# Minibinder design against bacterial sulfopyruvate decarboxylase

Target sequence: MGTYENSRRILEALKEAGISLMASVPDINLKELIELIGQDKEIVHVPVGREEEGIGVCTGAYLAGKRPAILMQNAGLMNSCNALTTTALQFGIPVLLLVYYAGDMGDDAFHMLGLLTEPVLSGLGIKYAVMRDPARVKRDISAAVTSAQASKRPVALVLTRAVL

Starting binder: MTKREQKLAQALENIAALTASALAYLDFAGRHLLEKDDGKSMEEKAEEYLRIVKRVSKNMGKKIDAHMKRVYKEIEEDEN

Predicted structure:
């Protein structure tokens, strides 16, 4: 069960890591986090209609000096492969990808999304970690942002129900 | 098309994608500044937007330069 406290912990960690702009697509599994981001006074929230639009906005935001992240379900990762390839990967734009893990172990409703999420990230050459421990949220987000900024590449954090 | 021409055509397409991304953010940023109720005058908001445009343009140029440098290196390697 995603909780308000878990979502607040994620938002606080993102702010501490210097994330200053977040794109999002509506998603029931991320609803609490999206609401908190939209209410936040410091992070610029950019709701978009499609995930590839969010990749574009984040790429442009980085060029504007923002530190961008995008929040999506793993189906959105599948839809974003071309946009990631032709912009963030091609030009070295360190967008943080926060990807909800539909079809994770024990969730058979979205089995194929779960099966393909990590192989797709690997195929794109995107470094990632799967977040399963709420106590490590701050550390994991800080490490991912540092890694993205240092390498000038997108980095993904795959969000499981355990941290939402 | 020659291999050289194919690589340059791909580079142009990549640059167009980056440019479209920059414009997507700038379009959002302009509307965001206009809608924000932060006590700033319209002149202050216009100046802020111009600074954003100049920063995006500068950083986009750096990314394009680095990309073209790599593209030409690849062309030279193929032509040897």
């Amino acid at each position: 069960m995603g909780t308000y406290e878990n979502s607040r912990r994620i938002l606080e960690a993102l702010k501490e890591a210097g994330i200053s702009l977040m794109a999002s697509v509506p998603d029931i599994n991320l609803k609490e986090l999206i609401e908190l981001i939209g209410q936040d006074k410091e992070i610029v929230h950019v709701p978009v209609g499609r995930e590839e639009e969010g990749i574009g906005v984040c790429t442009g935001a980085y060029l504007a000096g923002k530190r961008p992240a995008i929040l999506m379900q793993n189906a959105g990762l599948m839809n974003s492969c071309n946009a990631l390839t032709t912009t963030a990967l091609q030009f070295g734009i360190p967008v943080l990808l926060l990807v909800y893990y539909a079809g994770d172990m024990g969730d058979d409703a979205f089995h194929m999304l779960g099966l393909l999420t990590e192989p797709v990230l690997s195929g794109l050459g995107i470094k990632y970690a799967v977040m399963r421990d709420p106590a490590r949220v701050k550390r994991d987000i800080s490490a991912a942002v540092t890694s993205a900024q240092a390498s000038k590449r997108p980095v993904a954090l795959v969000l499981t129900r355990a941290v939402l | 098309m020659t291999k050289r021409e194919q690589k340059l055509a791909q580079a142009l397409e990549n640059i167009a994608a980056l440019t479209a991304s920059a414009l997507a953010y700038l379009d959002f940023a302009g509307r965001h500044l206009l809608e924000k109720d932060d006590g700033k005058s319209m002149e202050e908001k216009a100046e802020e937007y111009l600074r954003i445009v100049k920063r995006v343009s500068k950083n986009m140029g750096k990314k394009i330069d680095a990309h073209m440098k790599r593209v030409y290196k690849e062309i030279e390697e193929d032509e040897n």

Every structure and binding effect described here was predicted by computation, not measured.

## Contacts around target L63 and F91

The first variant changed the binder's I to D at position 15 and N to W at position 59. I15 had grazed target F91, while N59 had packed against target L63 and hydrogen-bonded to its backbone. It scored level with the baseline, the best design so far, and was set aside. D15 still grazed F91, and W59 kept the packing without the hydrogen bond, suggesting that bond was dispensable.

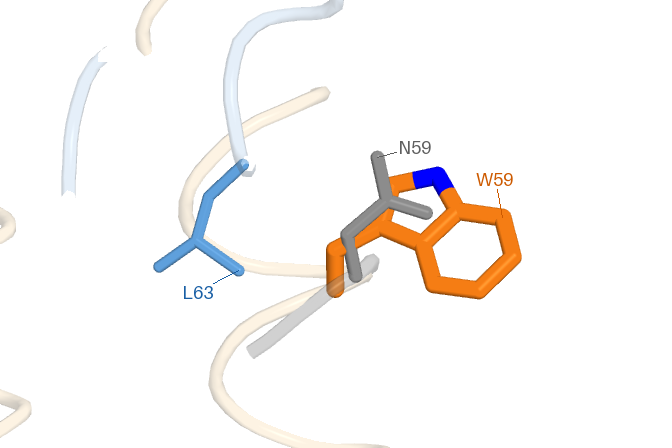
N to W at binder position 59 beside target L63, with the old side chain gray, the new one orange and target residues blue. Dashes in these pictures mark polar contacts in a single prediction; some don't hold up in repeat predictions, and the text doesn't count them.

Next came A to K at position 9, which had no stable contact, and A to D at position 17, which had brushed target T86 and T87. Predicted affinity was higher, and this became the baseline. K9 made no lasting contact, but D17 packed against T86 and hydrogen-bonded to it. A carboxylate suits a threonine hydroxyl, making D17 the likelier contributor, though neither edit was tried alone.

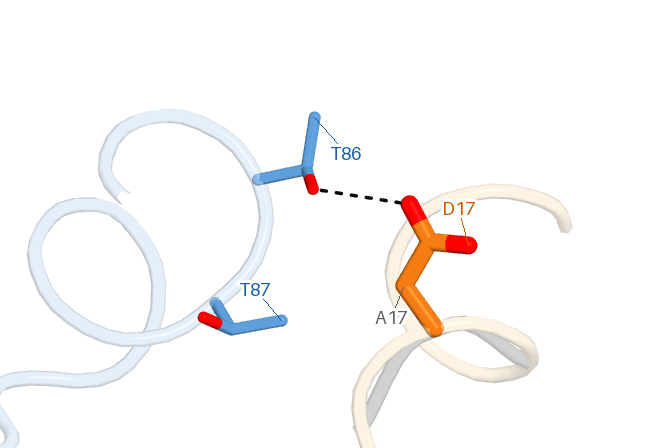
A to D at binder position 17, with target T86 and T87.

On the second helix, V to P at position 56 accompanied K to E at position 63. V56 had rested on target L63 and A64; K63 had packed on target F91 and hydrogen-bonded to the backbone of F91 and G92. By the model, the variant was far less likely to bind, and it could not be placed reliably. Proline may have disrupted the helix, and glutamate cannot replace lysine as a donor to backbone carbonyls.

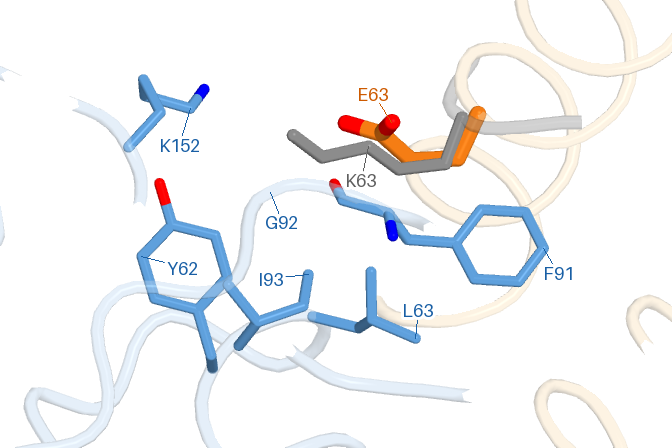
K to E at binder position 63, with target Y62, L63, F91, G92, I93 and K152.

## The surface around target G60 and A64

Another variant combined Y to D at position 25 with V to S at position 56. Y25 had covered target L21, G60, A61 and A64, next to V56's contacts with target L63 and A64. It scored far below the baseline, with no dependable binding geometry. Small polar side chains probably left this nonpolar surface poorly covered.

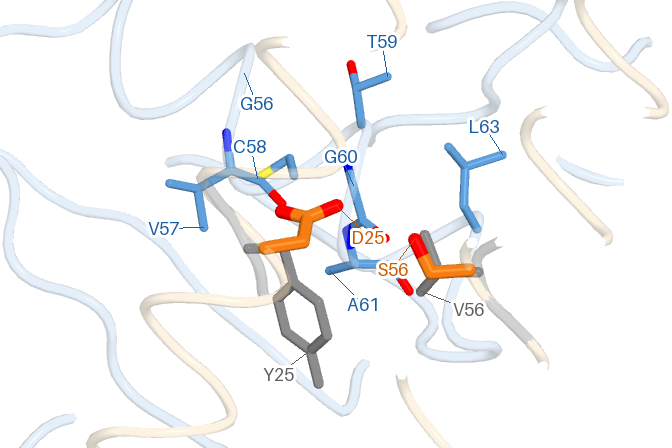
Y to D at binder position 25 and V to S at 56, overlaid on the earlier design's pose, with target G56 through A61 and L63.

Y to W at position 25 altered the same ring, together with H to R at position 67, where histidine had packed on target Q90 and F91 and hydrogen-bonded to Q90. Predicted affinity was much lower, and the complex was again uncertain. Either larger side chain may have crowded its site.

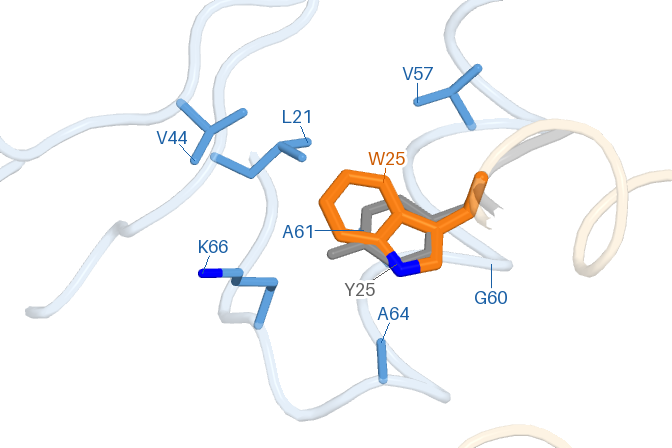
Y to W at binder position 25, with target L21, V44, V57, G60, A61, A64 and K66.

I to Y at position 52 and R to W at position 55 both lay by target A64, which I52 had skimmed and R55 had packed against. The pair was predicted to impair binding and was dropped. Y52 reached target K66 and W55 stayed on A64, but binder M60 lost target L63. The bulky rings may have shifted the helix.

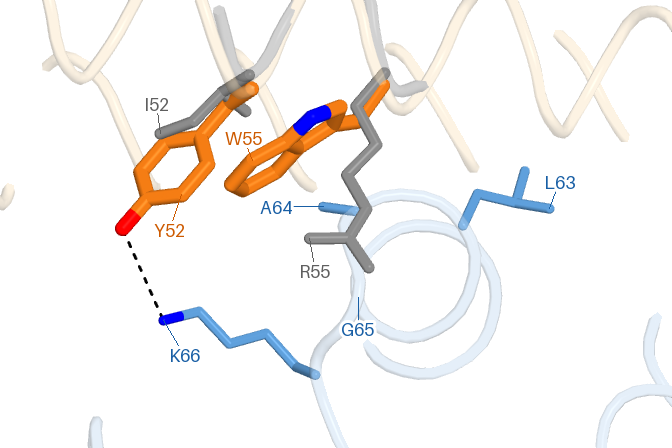
R to W at binder position 55 and I to Y at 52, with target L63, A64, G65 and K66.

The next edits were S to A at position 21, M to K at position 42 and G to K at position 61. Only S21 had steadily touched the target, at G56 and T59. This variant scored far above the baseline and replaced it. A21 kept the same partners, and neither lysine made a stable contact. Alanine may have spared the cost of burying a hydroxyl, while replacing glycine may have steadied the second helix; their shares could not be separated.

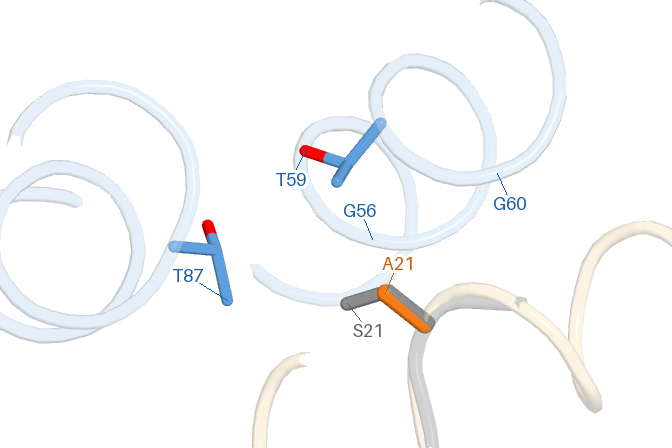
S to A at binder position 21, with target G56, T59, G60 and T87.

## Target Q90 and the second helix

H to N at position 67 was tried alone, replacing the ring that had packed on target Q90 and F91 and hydrogen-bonded to Q90. It was predicted to improve binding and was carried forward. N67 kept the hydrogen bond and the F91 contact. Binder K63 gained target I93 and binder R70 bonded to the Q90 backbone, although binder L18 lost target L63. The compact amide perhaps let the helix settle more comfortably.

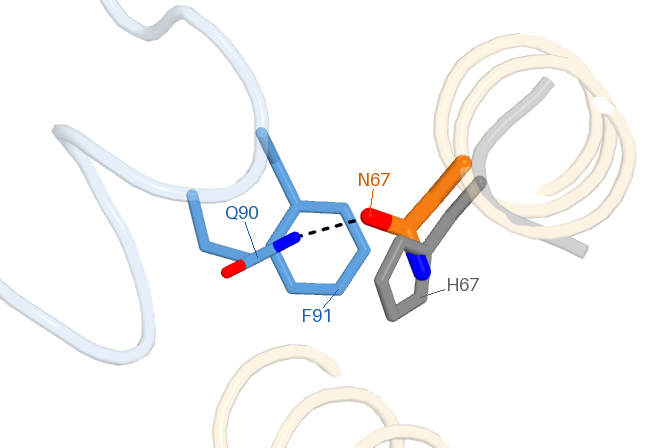
H to N at binder position 67, with target Q90 and F91.

R to Q at position 55, which had lain against target A64 and G65, was paired with D to K at position 65, which had no steady partner. Predicted affinity was about unchanged, so the baseline stayed. Q55 kept only A64, K65 found no partner, and binder N67 added packing on target Q90. Neither charge change appeared to matter much.

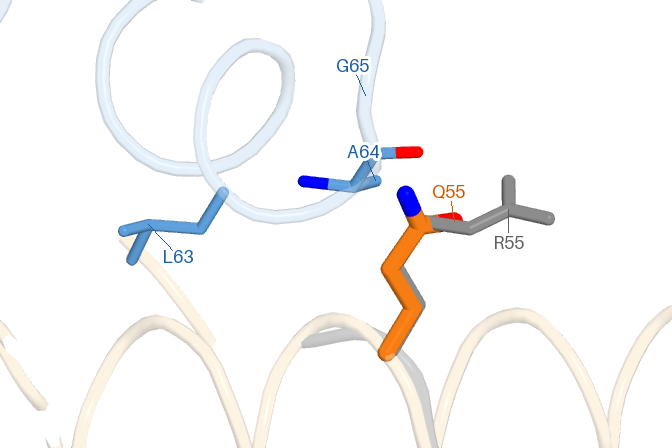
R to Q at binder position 55, with target L63, A64 and G65.

## Packing along both helices

One variant made A to F at position 21, M to F at position 60 and I to E at position 64. A21 had sat on target G56 and T59, M60 on target L63, and I64 had just reached target F91. It was predicted to bind far worse. F21 extended to target A83 and T87, F60 kept L63, and E64 had no stable contact. Binder L18 regained L63, but binder D17 lost its packing on target T86. A ring at 21 may have wedged the surfaces apart despite touching more residues.

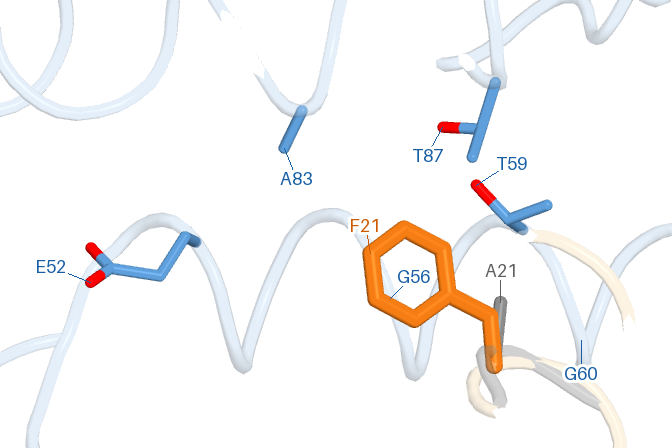
A to F at binder position 21, with target E52, G56, T59, G60, A83 and T87.

R to Q at position 55, beside target A64 and G65, was then tested alone. It scored about the same as the baseline and was not kept. Q55 held A64 without G65, suggesting that arginine's charge and reach added little.

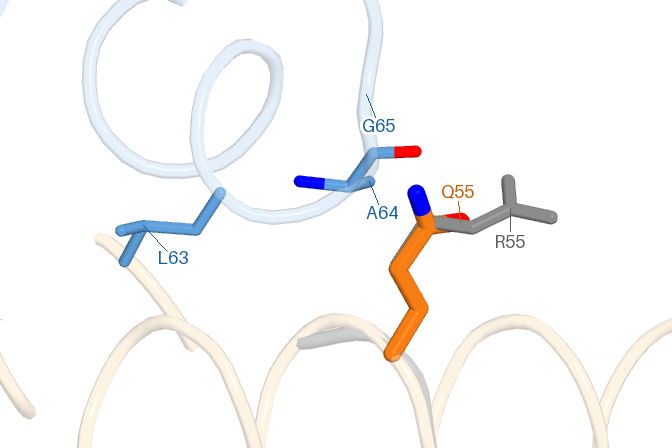
R to Q at binder position 55 as a single edit, with target L63, A64 and G65.

A to K at position 16 came with A to M at position 24 and M to L at position 60. A16 had no steady contact, A24 had grazed target V57, and M60 had packed on target L63. The variant was about as likely to bind, by the model, and the baseline stood. K16 found no partner, L60 kept L63, M24 reached target E53, G56 and V57, and binder Y25 gained V57. These gains were perhaps offset as binder K63 lost target I93 and binder R70 lost its bond to target Q90.

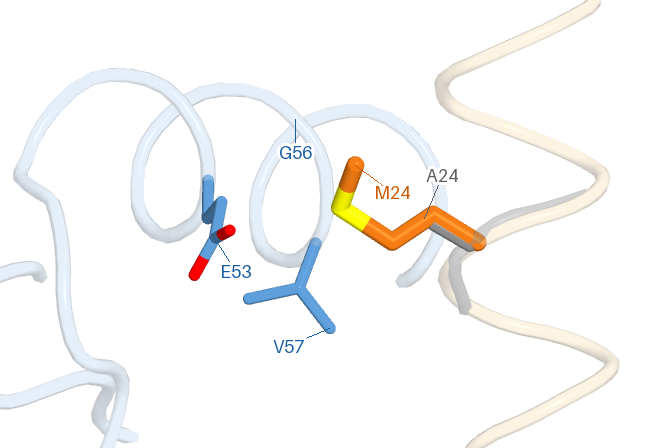
A to M at binder position 24, with target E53, G56 and V57.

R to Q at position 55, by target A64 and G65, returned with S to A at position 57, which had no lasting target contact. The result scored below the baseline. Q55 kept A64, A57 remained without a partner, and binder L18 regained target L63. Since Q55 alone had been neutral, A57 was the likelier cause, though the contacts did not explain it.

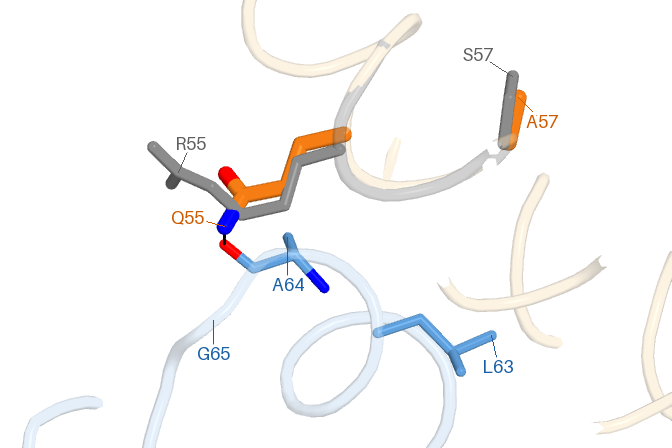
R to Q at binder position 55 and S to A at 57, with target L63, A64 and G65.

A to I at position 21 was combined with N to P at position 59. A21 had rested on target G56 and T59, and N59 had packed on and hydrogen-bonded to target L63. Predicted affinity fell sharply, and no trustworthy complex emerged. Branched isoleucine may not have fitted against the target helix, and proline may have kinked the binder's own.

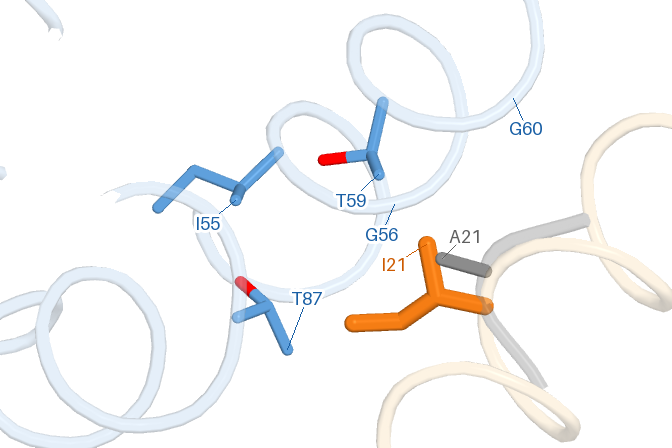
A to I at binder position 21, with target I55, G56, T59, G60 and T87.

Then came L to G at position 18, M to F at position 60 and R to H at position 70. These residues had respectively packed on target F91, packed on target L63 and bonded to target Q90's backbone. Predicted binding was essentially unchanged, and the edits were not kept. G18 only skimmed target T87 and F91, H70 had no stable contact, and binder K63 lost target I93. However, F60 spanned L63 and F91, and binder N67 added packing and a backbone bond to Q90, possibly compensating. This tolerance also suggested that F60 had not driven the earlier drop alongside F21.

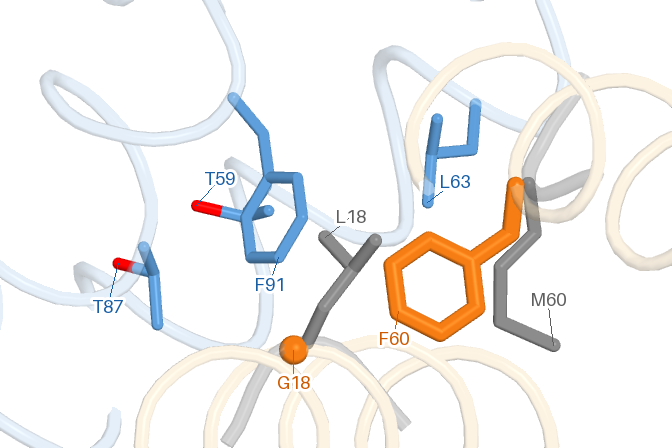
L to G at binder position 18 and M to F at 60, with target T59, L63, T87 and F91.

## Contacts beside target A64

I to N at position 52 replaced a side chain that had only brushed target A64. The variant was predicted to bind worse. N52 made no steady contact, while binder L18 regained target L63. With tyrosine here also part of a lower-scoring variant, isoleucine may have mattered for the binder's own packing.

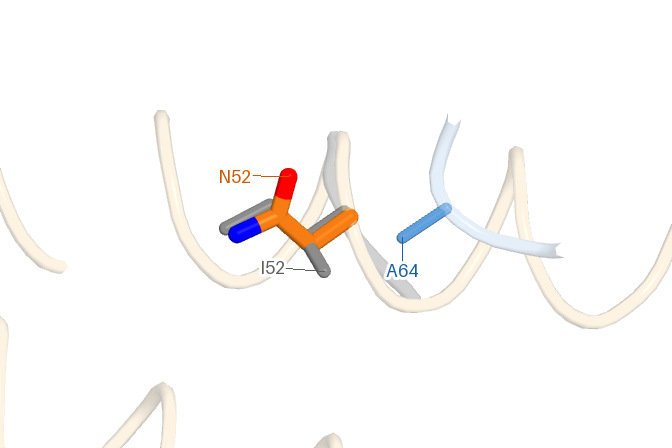
I to N at binder position 52, with target A64.

R to Q at position 55, against target A64 and G65, was joined by M to L at position 60, against target L63. The pair scored on a par with the baseline, which remained. Q55 kept A64 and L60 kept L63, suggesting that leucine supplied similar nonpolar cover.

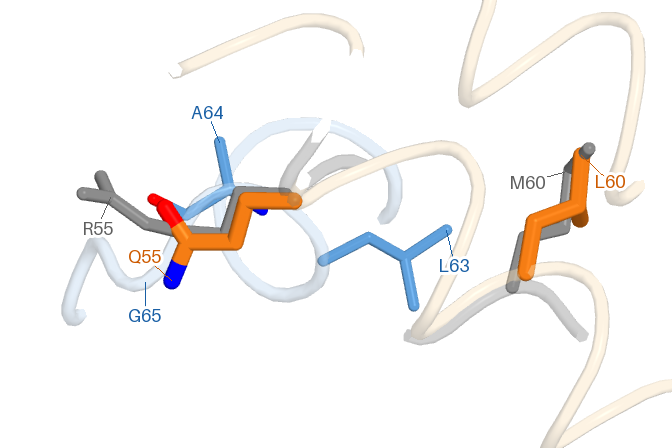
R to Q at binder position 55 and M to L at 60, with target L63, A64 and G65.

## What the target wants from a binder

The best design carried K9, D17, A21, K42, K61 and N67. It was predicted to bind far better than the start, with a confidently modelled interface.

Final binder: MTKREQKLKQALENIADLTAAALAYLDFAGRHLLEKDDGKSKEEKAEEYLRIVKRVSKNMKKKIDANMKRVYKEIEEDEN

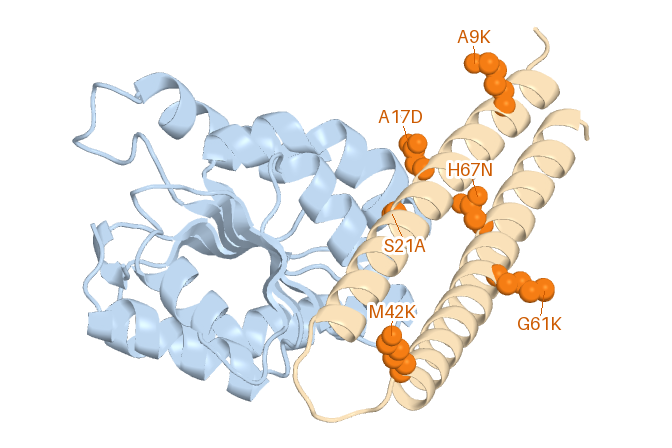
The whole final complex, with the target pale blue, the binder pale orange and side chains that differ from the start as orange spheres.

The predictions favored close nonpolar cover of the target helix running from G56 to A64: a small alanine at binder position 21, tyrosine at 25, valine at 56 and a hydrophobic residue at 60, where M, L and F all appeared acceptable. Binder F28 extended this cover to target V44 and V46, and binder N14 and L18 met target F91.

Alongside that core, the model preferred well-placed hydrogen bonding: binder D17 to target T86, binder K63 to the backbone of target F91 and G92, and a compact asparagine at 67 to target Q90. Only N67's benefit was isolated. Binder positions 55 and 70 appeared more forgiving.

The predictions argued against replacing binder I52 and probably S57, despite their scant target contact. They also disfavored variants with bulk at 21, D or W at 25, serine at 56, glutamate at 63, arginine at 67 or proline within the second helix, although each of these came with other edits. Additional contacts alone did not ensure higher predicted affinity.